# Antibody Fv binding to an EthD family reductase from Rhodococcus

The starting antibody covers a patch of this Rhodococcus EthD family reductase where the end of a helix, a glycine-rich loop and a strand come together, next to a stretch near the N-terminus. Every structure and every statement about binding here comes from computational prediction, and none from measurement.

Target sequence: MHTLMVLYGQPTDPDQFREYYQNTHLSIAHKLPGVRASRHSVNLAAAEGESPFIAVFEADFDSAEAMAEALSSPEGAEAVADLPNFATGGVQIVHFAAVVS

Starting Fv: VH: EVQLVQSGAEVKKPGDSLKISCKGSGYKFTSYNIGWVRQKPGKGLEWMGIIYPIRSEARYSPSSLGQVSISVDKSISTAYLQWSSLKASDTAMYYCAREGHQISNMQLVLWYDYWGQGTLVTVSS VL: QSVLTQPPSVSAAPGQKVTISCSGSNSNVDIDSISWYQQLPETAPKLLIYEGSKRASGIPDRFSGSKSGTSATLGITGLQTGDEADYYCGTHDYKLGLWVFGTGTKVTVL

The predicted pose of the binder on its target:
């Protein structure tokens, strides 16, 4: 299993971010092919002080190849093209193979 | 084939209203944001703000907030920059530009890939 | 407030190389994401370099983007009279959600 993680930096208007994300971006993101499970939060907290991130999105794939195919698909391109519309604090994208300990 | 075509030069007096336009073609208009850039005579480029066509919402630089209005008409793929009362200090060349985007090194990266030809606004008594 | 500082001018003879620096004074500016714009006399700006080092379509390879420490650098080799223009760097400040342009550099061909 391979997980895609998208972290969203603090935007200029948090309420507008959350509204757009829920009403528009999520439906675009849910079109990504090959996703086995996904989860998100629009209200991240730090252990101390203010979180550097407002939100996170995670999606599980069968493999890193499946993830790469999803990101290079038309649906993936649409999701990236939508980011400038609401992600005014930028994004950071990481991915990992889950290790169970 | 991507083009941004701006309205023609304007000669105005202080206190006049003005609305200038930027029409995009050759791409899906709602997929890209449009920035407005001011260049006063003999000066550099100054970012004024951006319009998000999909939301019909604008964001402004601190110097432009409350001084101008940025808007869009999606049905005709056109962005606007508008003054309710021009000042002599508004004399400048005004450009629109399309905001390109890509994920690079796991980050969202932005730039201005296509530019309009500019609209010269002259405000004099 | 983000500021991108460039030298006001640089000059060289035809065929030589010039470099133009772009330095951020604010840690919220991502120097690795700098783009570069050429403004020929009385024309609109044109994208030269994006994502720090990628050339826009139709831009010859004598234009290059790189970084040195905390500064971005535009290099122009084989300088031609047609390169006489103003050059600007630019980037997005994600803390403020705002774009910023550099102060601009006039390139003069001697």
């Amino acid at each position: 299993m391979h997980t895609l993680m998208v972290l969203y930096g603090q935007p200029t208007d948090p309420d507008q971010f959350r509204e757009y994300y829920q009403n528009t971006h999520l439906s675009i993101a849910h079109k990504l092919p090959g996703v086995r499970a996904s989860r998100h939060s629009v209200n991240l907290a730090a252990a101390e002080g203010e979180s550097p991130f407002i939100a996170v999105f995670e999606a599980d794939f069968d493999s890193a190849e499946a993830m790469a195919e999803a990101l290079s698909s038309p649906e993936g391109a649409e999701a990236v093209a939508d980011l400038p519309n609401f992600a005014t604090g930028g994004v950071q994208i990481v991915h990992f193979a889950a290790v169970v300990s | 084939e991507v083009q941004l075509v701006q309205s023609g030069a304007e000669v105005k007096k202080p206190g006049d209203s003005l609305k200038i336009s930027c029409k995009g073609s050759g791409y899906k208009f709602t997929s890209y944001n449009i920035g407005w850039v001011r260049q006063k005579p003999g000066k550099g480029l100054e970012w004024m703000g951006i319009i998000y066509p999909i939301r019909s919402e604008a964001r402004y630089s601190p110097s432009s907030l409350g001084q101008v209005s940025i808007s869009v008409d999606k049905s005709i793929s056109t962005a606007y920059l508008q003054w309710s009362s021009l000042k002599a200090s508004d004399t400048a060349m005004y450009y629109c530009a399309r905001e390109g985007h890509q994920i690079s090194n796991m980050q969202l990266v932005l730039w201005y890939d296509y530019w309009g030809q500019g609209t010269l606004v002259t405000v004099s008594s | 407030q983000s500021v991108l500082t460039q030298p006001p001018s640089v000059s060289a003879a035809p065929g030589q190389k010039v470099t133009i620096s772009c330095s951020g004074s604010n840690s919220n500016v991502d120097i690795d994401s700098i783009s570069w714009y050429q403004q020929l006399p009385e024309t609109a700006p044109k994208l030269l370099i994006y994502e720090g080092s990628k050339r826009a379509s139709g831009i010859p390879d004598r234009f290059s983007g790189s970084k040195s420490g905390t500064s971005a650098t535009l290099g122009i080799t084989g300088l031609q009279t047609g390169d006489e223009a103003d050059y600007y760097c630019g980037t997005h400040d994600y803390k403020l959600g705002l774009w910023v342009f550099g102060t601009g550099t006039k390139v003069t061909v001697l």

Numbering is sequential along each chain. In the starting model, VH Y52, I54, R55, E57 and R59 of CDR-H2 together cover target T12, Q16, Y20, P84 and N85. CDR-H3 lies across target V80, A81, L83, P84 and I93, while VL Y94 rests on target T88, G89 and G90.

Each round tests one replacement against the reference, meaning the best design so far. A variant is carried forward only if it is predicted to do better.

## CDR-H2 and CDR-L3 at the edges of the site

Round 1 tests VH I54L, whose predicted binding to the target underperforms the reference. The isoleucine packs against target Y20 and N85, whereas the leucine variant cannot be placed reliably. Both side chains are hydrophobic and equal in size, so the likely issue is shape: leucine branches one carbon farther from the backbone.

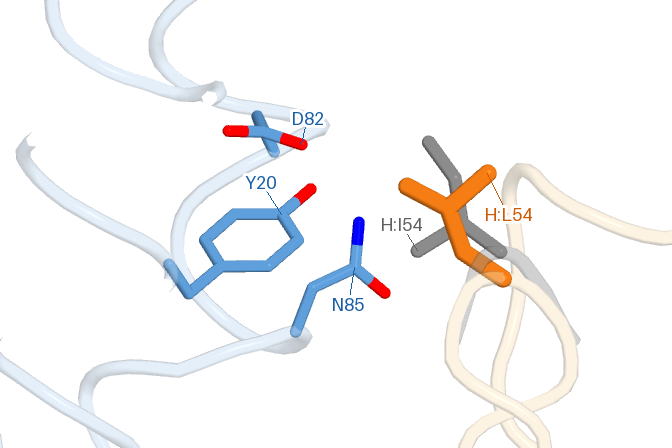
VH I54L near target Y20, D82 and N85, with the old side chain in gray, the new one in orange and target residues in blue. Only one of the repeated predictions is pictured each time, with dashes for its possible hydrogen bonds; a bond that most other predictions lack is treated as absent in the text.

In round 2, the computed affinity of the VL Y94R variant comes out far behind the reference. The tyrosine lies against target T88, G89 and G90, and with arginine there is no dependable model of the complex. A glycine-rich loop offers mostly backbone, which may accommodate a flat ring more readily than a long, positively charged side chain.

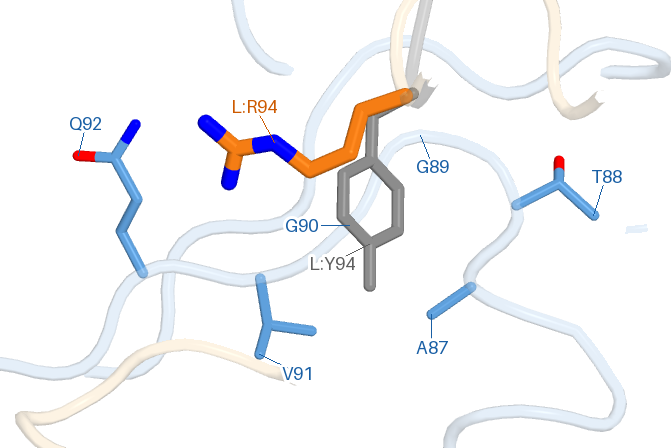
VL Y94R laid onto the earlier design's pose, with target A87 through Q92.

## Within the VH loops

Introducing VH Q107R in round 3 leaves predicted affinity essentially unchanged. Glutamine only grazes target V91, and arginine does the same. This CDR-H3 side chain seems too peripheral for its charge to matter.

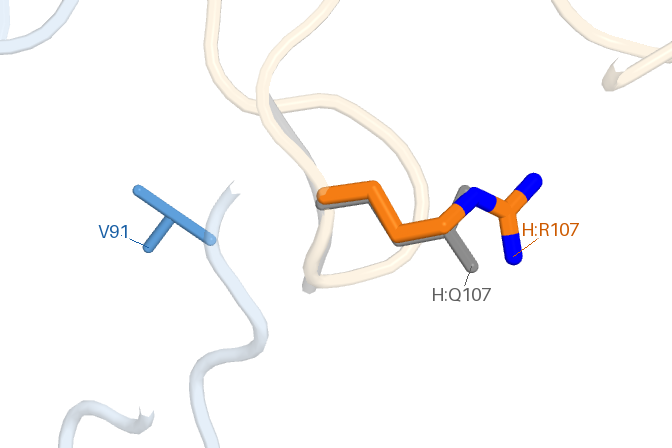
VH Q107R beside target V91.

Round 4 makes VH P53A, and modelled binding parallels the reference. Neither proline nor alanine keeps a consistent contact with the target. CDR-H2 apparently holds its shape well enough without the proline ring.

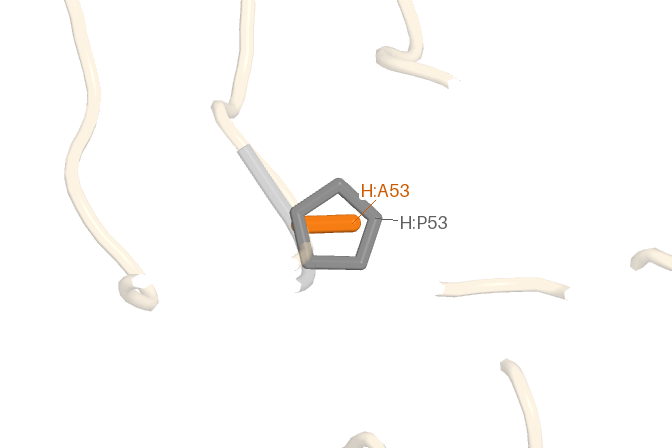
VH P53A, with no target residue close enough to be drawn.

## Side chains facing the loop and helix end

The predicted affinity of the round 5 variant, VL Y94H, comes out behind the reference. The tyrosine's packing on target T88 to G90 gives way to an uncertain placement of the binder. Histidine costs less than arginine does, perhaps because it keeps a flat ring, though a smaller and more polar one.

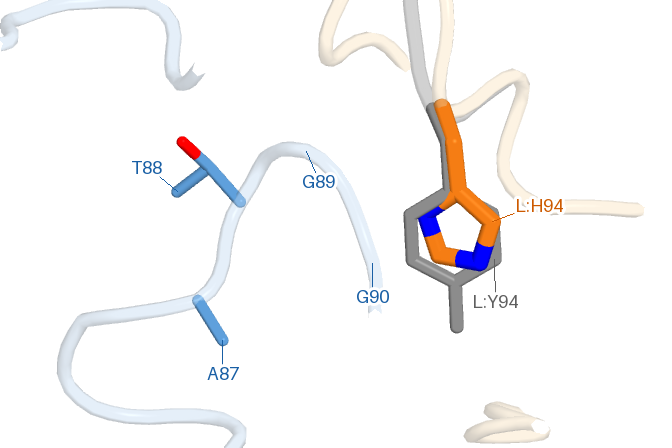
VL Y94H with target A87, T88, G89 and G90.

In round 6, introducing VH I54V leaves computed affinity about where it is. Valine packs on target Y20 and N85, just as isoleucine does. Both branch at the beta carbon and leucine does not, which suggests that branching near the backbone matters more here than an extra methyl group.

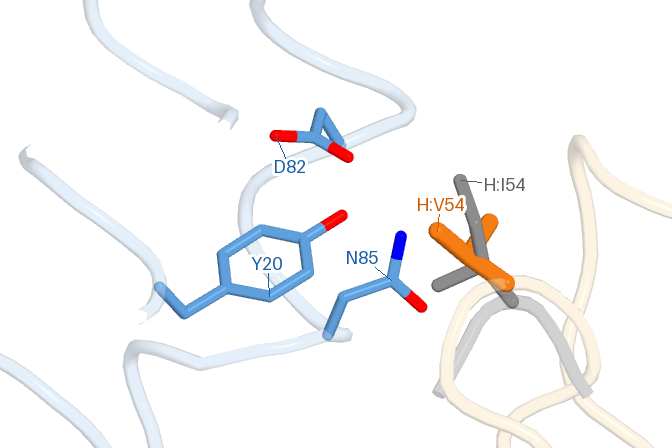
VH I54V with target Y20, D82 and N85.

Round 7 brings VH Q102P, whose predicted binding falls far short of the reference. The glutamine has no regular target contact, yet the proline variant yields no trustworthy pose. Proline restricts the backbone and removes an amide hydrogen, so it may distort CDR-H3 between VH H101 and I103, both of which touch the target.

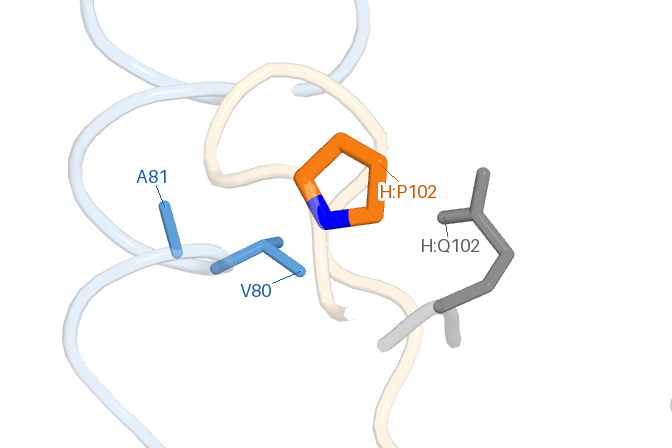
VH Q102P laid onto the earlier design's pose, with target V80 and A81.

In round 8, the modelled affinity of VH H101Y comes out ahead, and this variant becomes the reference. The histidine packs on target A81 and P84, but the tyrosine has no persistent contact, and VH Y52 also loses its packing on target P84. These contacts do not explain the gain. The binder appears to shift, leaving the new ring near target A68 and S72.

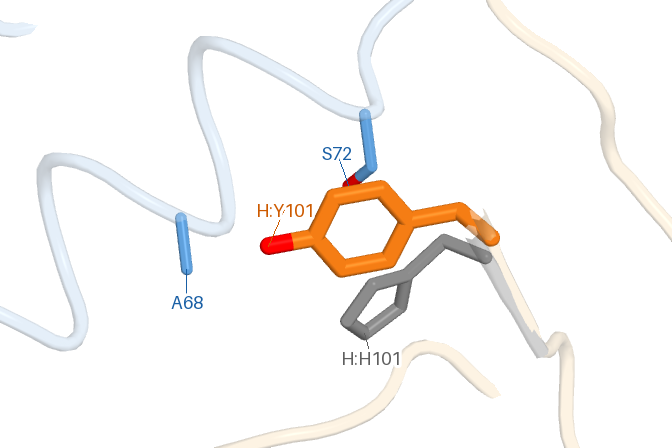
VH H101Y with target A68 and S72, the old binder laid onto the new pose.

## The CDR-H2 side chains

Introducing VH I54G in round 9 sharply decreases predicted affinity. In the current reference the isoleucine has no stable target contact, and with glycine the binder finds no convincing position. A lost contact therefore cannot account for the drop. Glycine may make the loop too flexible, in keeping with the apparent preference for a beta-branched residue.

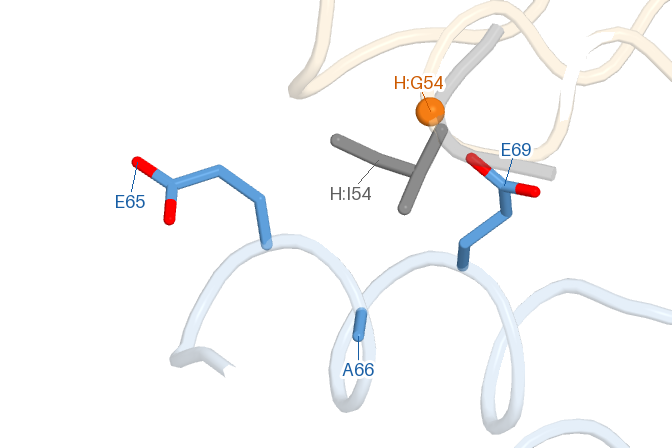
VH I54G laid onto the earlier design's pose, with target E65, A66 and E69.

Round 10 tests VH Y52L, and computed binding underperforms the reference by a wide margin. The tyrosine also lacks a steady contact at this stage, and the leucine variant has no reliable pose. The contacts give no explanation, although the broad ring may support the loop in a way that leucine cannot.

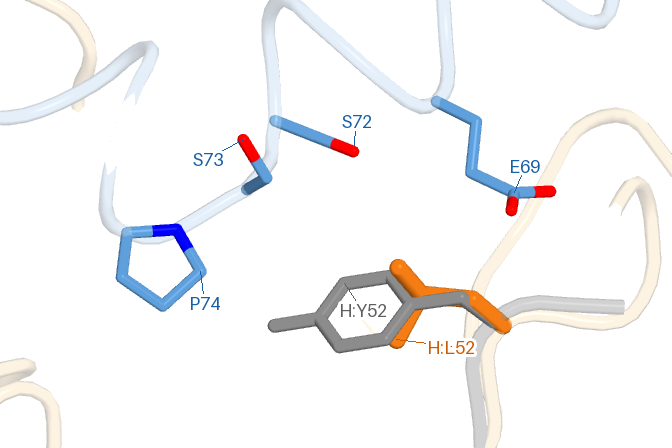
VH Y52L laid onto the earlier design's pose, with target E69, S72, S73 and P74.

## The VL side of the interface

In round 11, the predicted affinity of VL Y94E comes out far ahead, and the variant becomes the reference, retaining VH H101Y. The tyrosine has by now no lasting target contact, whereas glutamate packs on target A81. Elsewhere, VH Y52 gains packing on target P74, VH Y101 on target A68 and VH I103 on target L71.

One VL replacement thus seems to settle the whole Fv against the target's helices. Glutamate can lay its methylene groups against alanine while leaving its carboxylate free to accept hydrogen bonds. Arginine and histidine were tried when this position faced the glycine-rich loop, so they are not a clean comparison of charge.

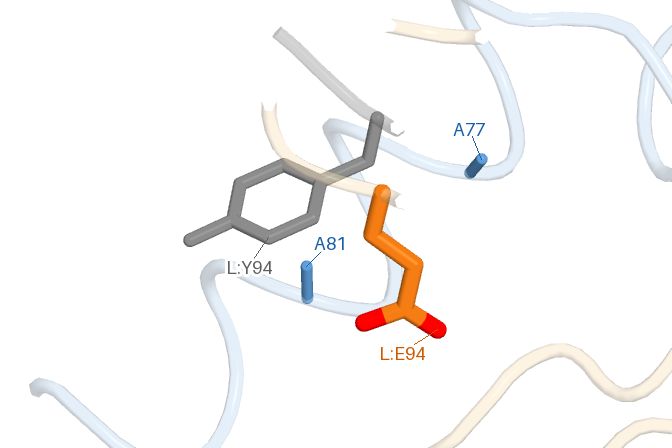
VL Y94E with target A77 and A81.

Introducing VL H92Y in round 12 increases modelled affinity, and it joins VH H101Y and VL Y94E in the reference. Histidine only brushes target A77, while tyrosine packs against it. Alanine leaves room on a helix surface, and the longer aromatic side chain probably fills that room better.

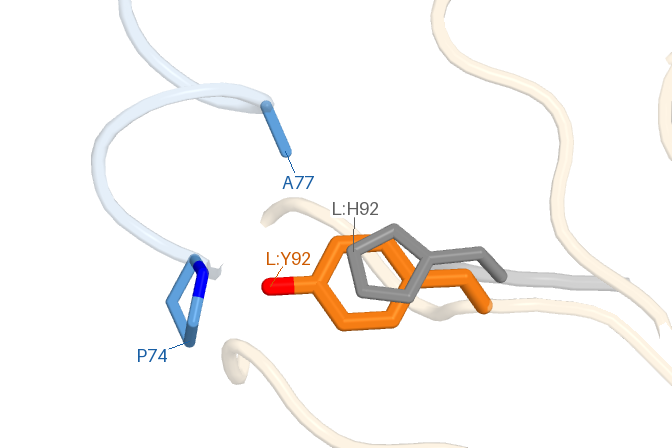
VL H92Y with target P74 and A77.

Round 13 makes VL D30G, whose predicted binding is level with the reference. Neither residue at this CDR-L1 position engages the target consistently. VH M106 loses its packing on target A87 with no evident cost, and the aspartate stays.

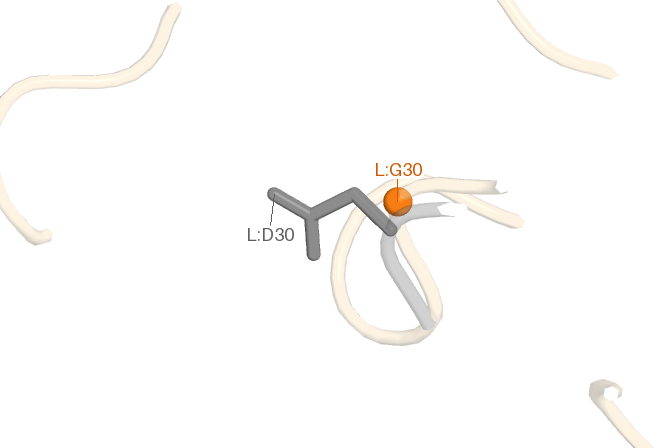
VL D30G, with no target residue near enough to be shown.

## VH against the target helices

In round 14, the computed affinity of VH Y52S comes out far behind the reference. The tyrosine now packs on target E69 and S73. With serine, the binder adopts another pose in which this residue merely skims target N85. Serine keeps a hydroxyl group but lacks the ring, which points to the ring's surface and reach as the useful features.

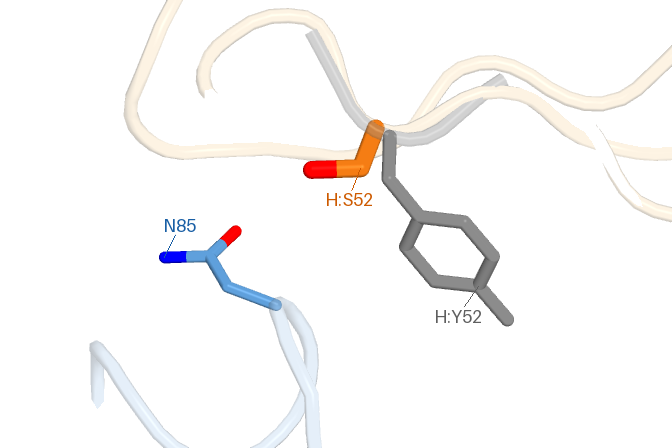
VH Y52S with target N85, the old binder laid onto the new pose.

Introducing VH I103F in round 15 greatly decreases predicted affinity. Isoleucine sits against target L71 and V80, and the phenylalanine variant cannot be positioned with confidence. This hydrophobic spot probably fits a compact aliphatic side chain and has too little room for a rigid ring.

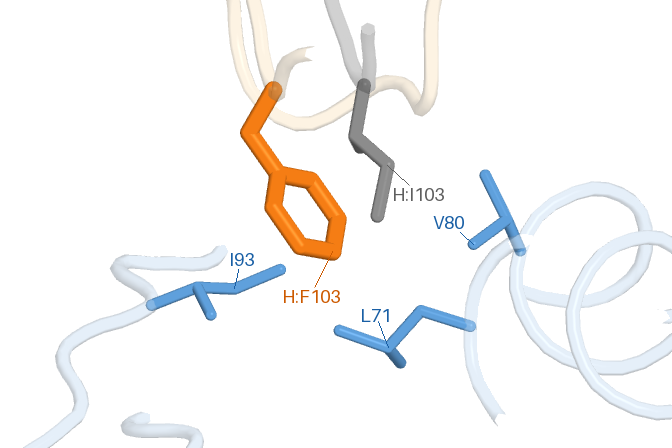
VH I103F with target L71, V80 and I93.

Round 16 tests VH Y52P, whose modelled binding falls well below the reference. Packing on target E69 and S73 is lost, and the proline meets target A81 in a different pose. Leucine, serine and proline all do much worse than tyrosine, and the absence of an aromatic ring is a plausible common cause.

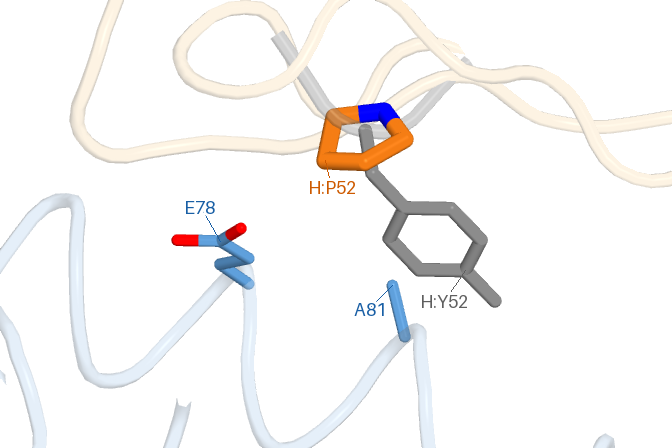
VH Y52P with target E78 and A81, the old binder laid onto the new pose.

## The assembled interface

The best design is the round 12 variant, carrying VH H101Y and VL H92Y/Y94E. It is predicted to bind far better than the starting Fv, and its interface is modelled with confidence.

Best Fv: VH: EVQLVQSGAEVKKPGDSLKISCKGSGYKFTSYNIGWVRQKPGKGLEWMGIIYPIRSEARYSPSSLGQVSISVDKSISTAYLQWSSLKASDTAMYYCAREGYQISNMQLVLWYDYWGQGTLVTVSS VL: QSVLTQPPSVSAAPGQKVTISCSGSNSNVDIDSISWYQQLPETAPKLLIYEGSKRASGIPDRFSGSKSGTSATLGITGLQTGDEADYYCGTYDEKLGLWVFGTGTKVTVL

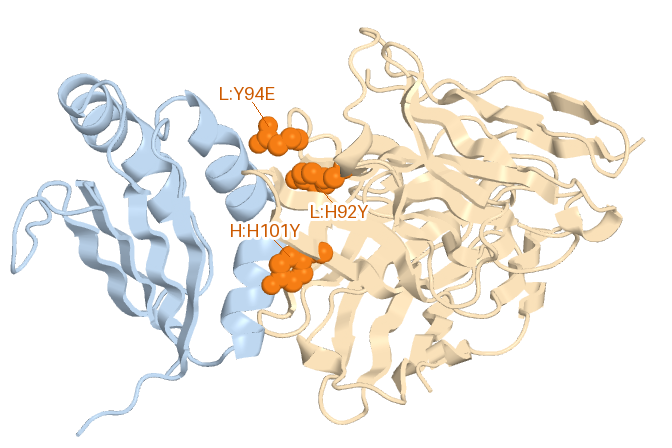
The whole final complex, with the target in pale blue, the binder in pale orange and side chains that differ from the start as orange spheres.

## What the target surface favors

The predictions favor a binder centered on the helical surface from target E65 to P84, with CDR-H2 moved away from its starting partners near the N-terminus. Along the acidic edge, VH K28 and R55 form salt bridges with target E65 and E69, respectively, and VH N33 hydrogen bonds to target S72. In CDR-H3, VH L108 packs on target S72 and A77, and VH M106 spans target L83, P84, A87, G90 and V91. These binder positions were never varied, so their roles rest on the model alone.

Among the tested positions, the predictions favor tyrosines over the helical surface: VH Y52 on target E69 and S73, VH Y101 on target A68 and S72, and VL Y92 on target A77. They favor glutamate at VL 94, where it packs on target A77 and A81 and hydrogen bonds to the backbone of target E78. Branched aliphatic side chains suit VH 103, against target L71 and V80, and VH 54, against target E65, A66 and E69, although valine at VH 54 was tested only in the starting pose.

The predictions argue against losing the ring at VH 52, leucine or glycine at VH 54, proline at VH 102 and phenylalanine at VH 103. Arginine and histidine at VL 94 are also disfavored, at least in the starting pose. The replacements tried at VH 53, VH 107 and VL 30 make little predicted difference.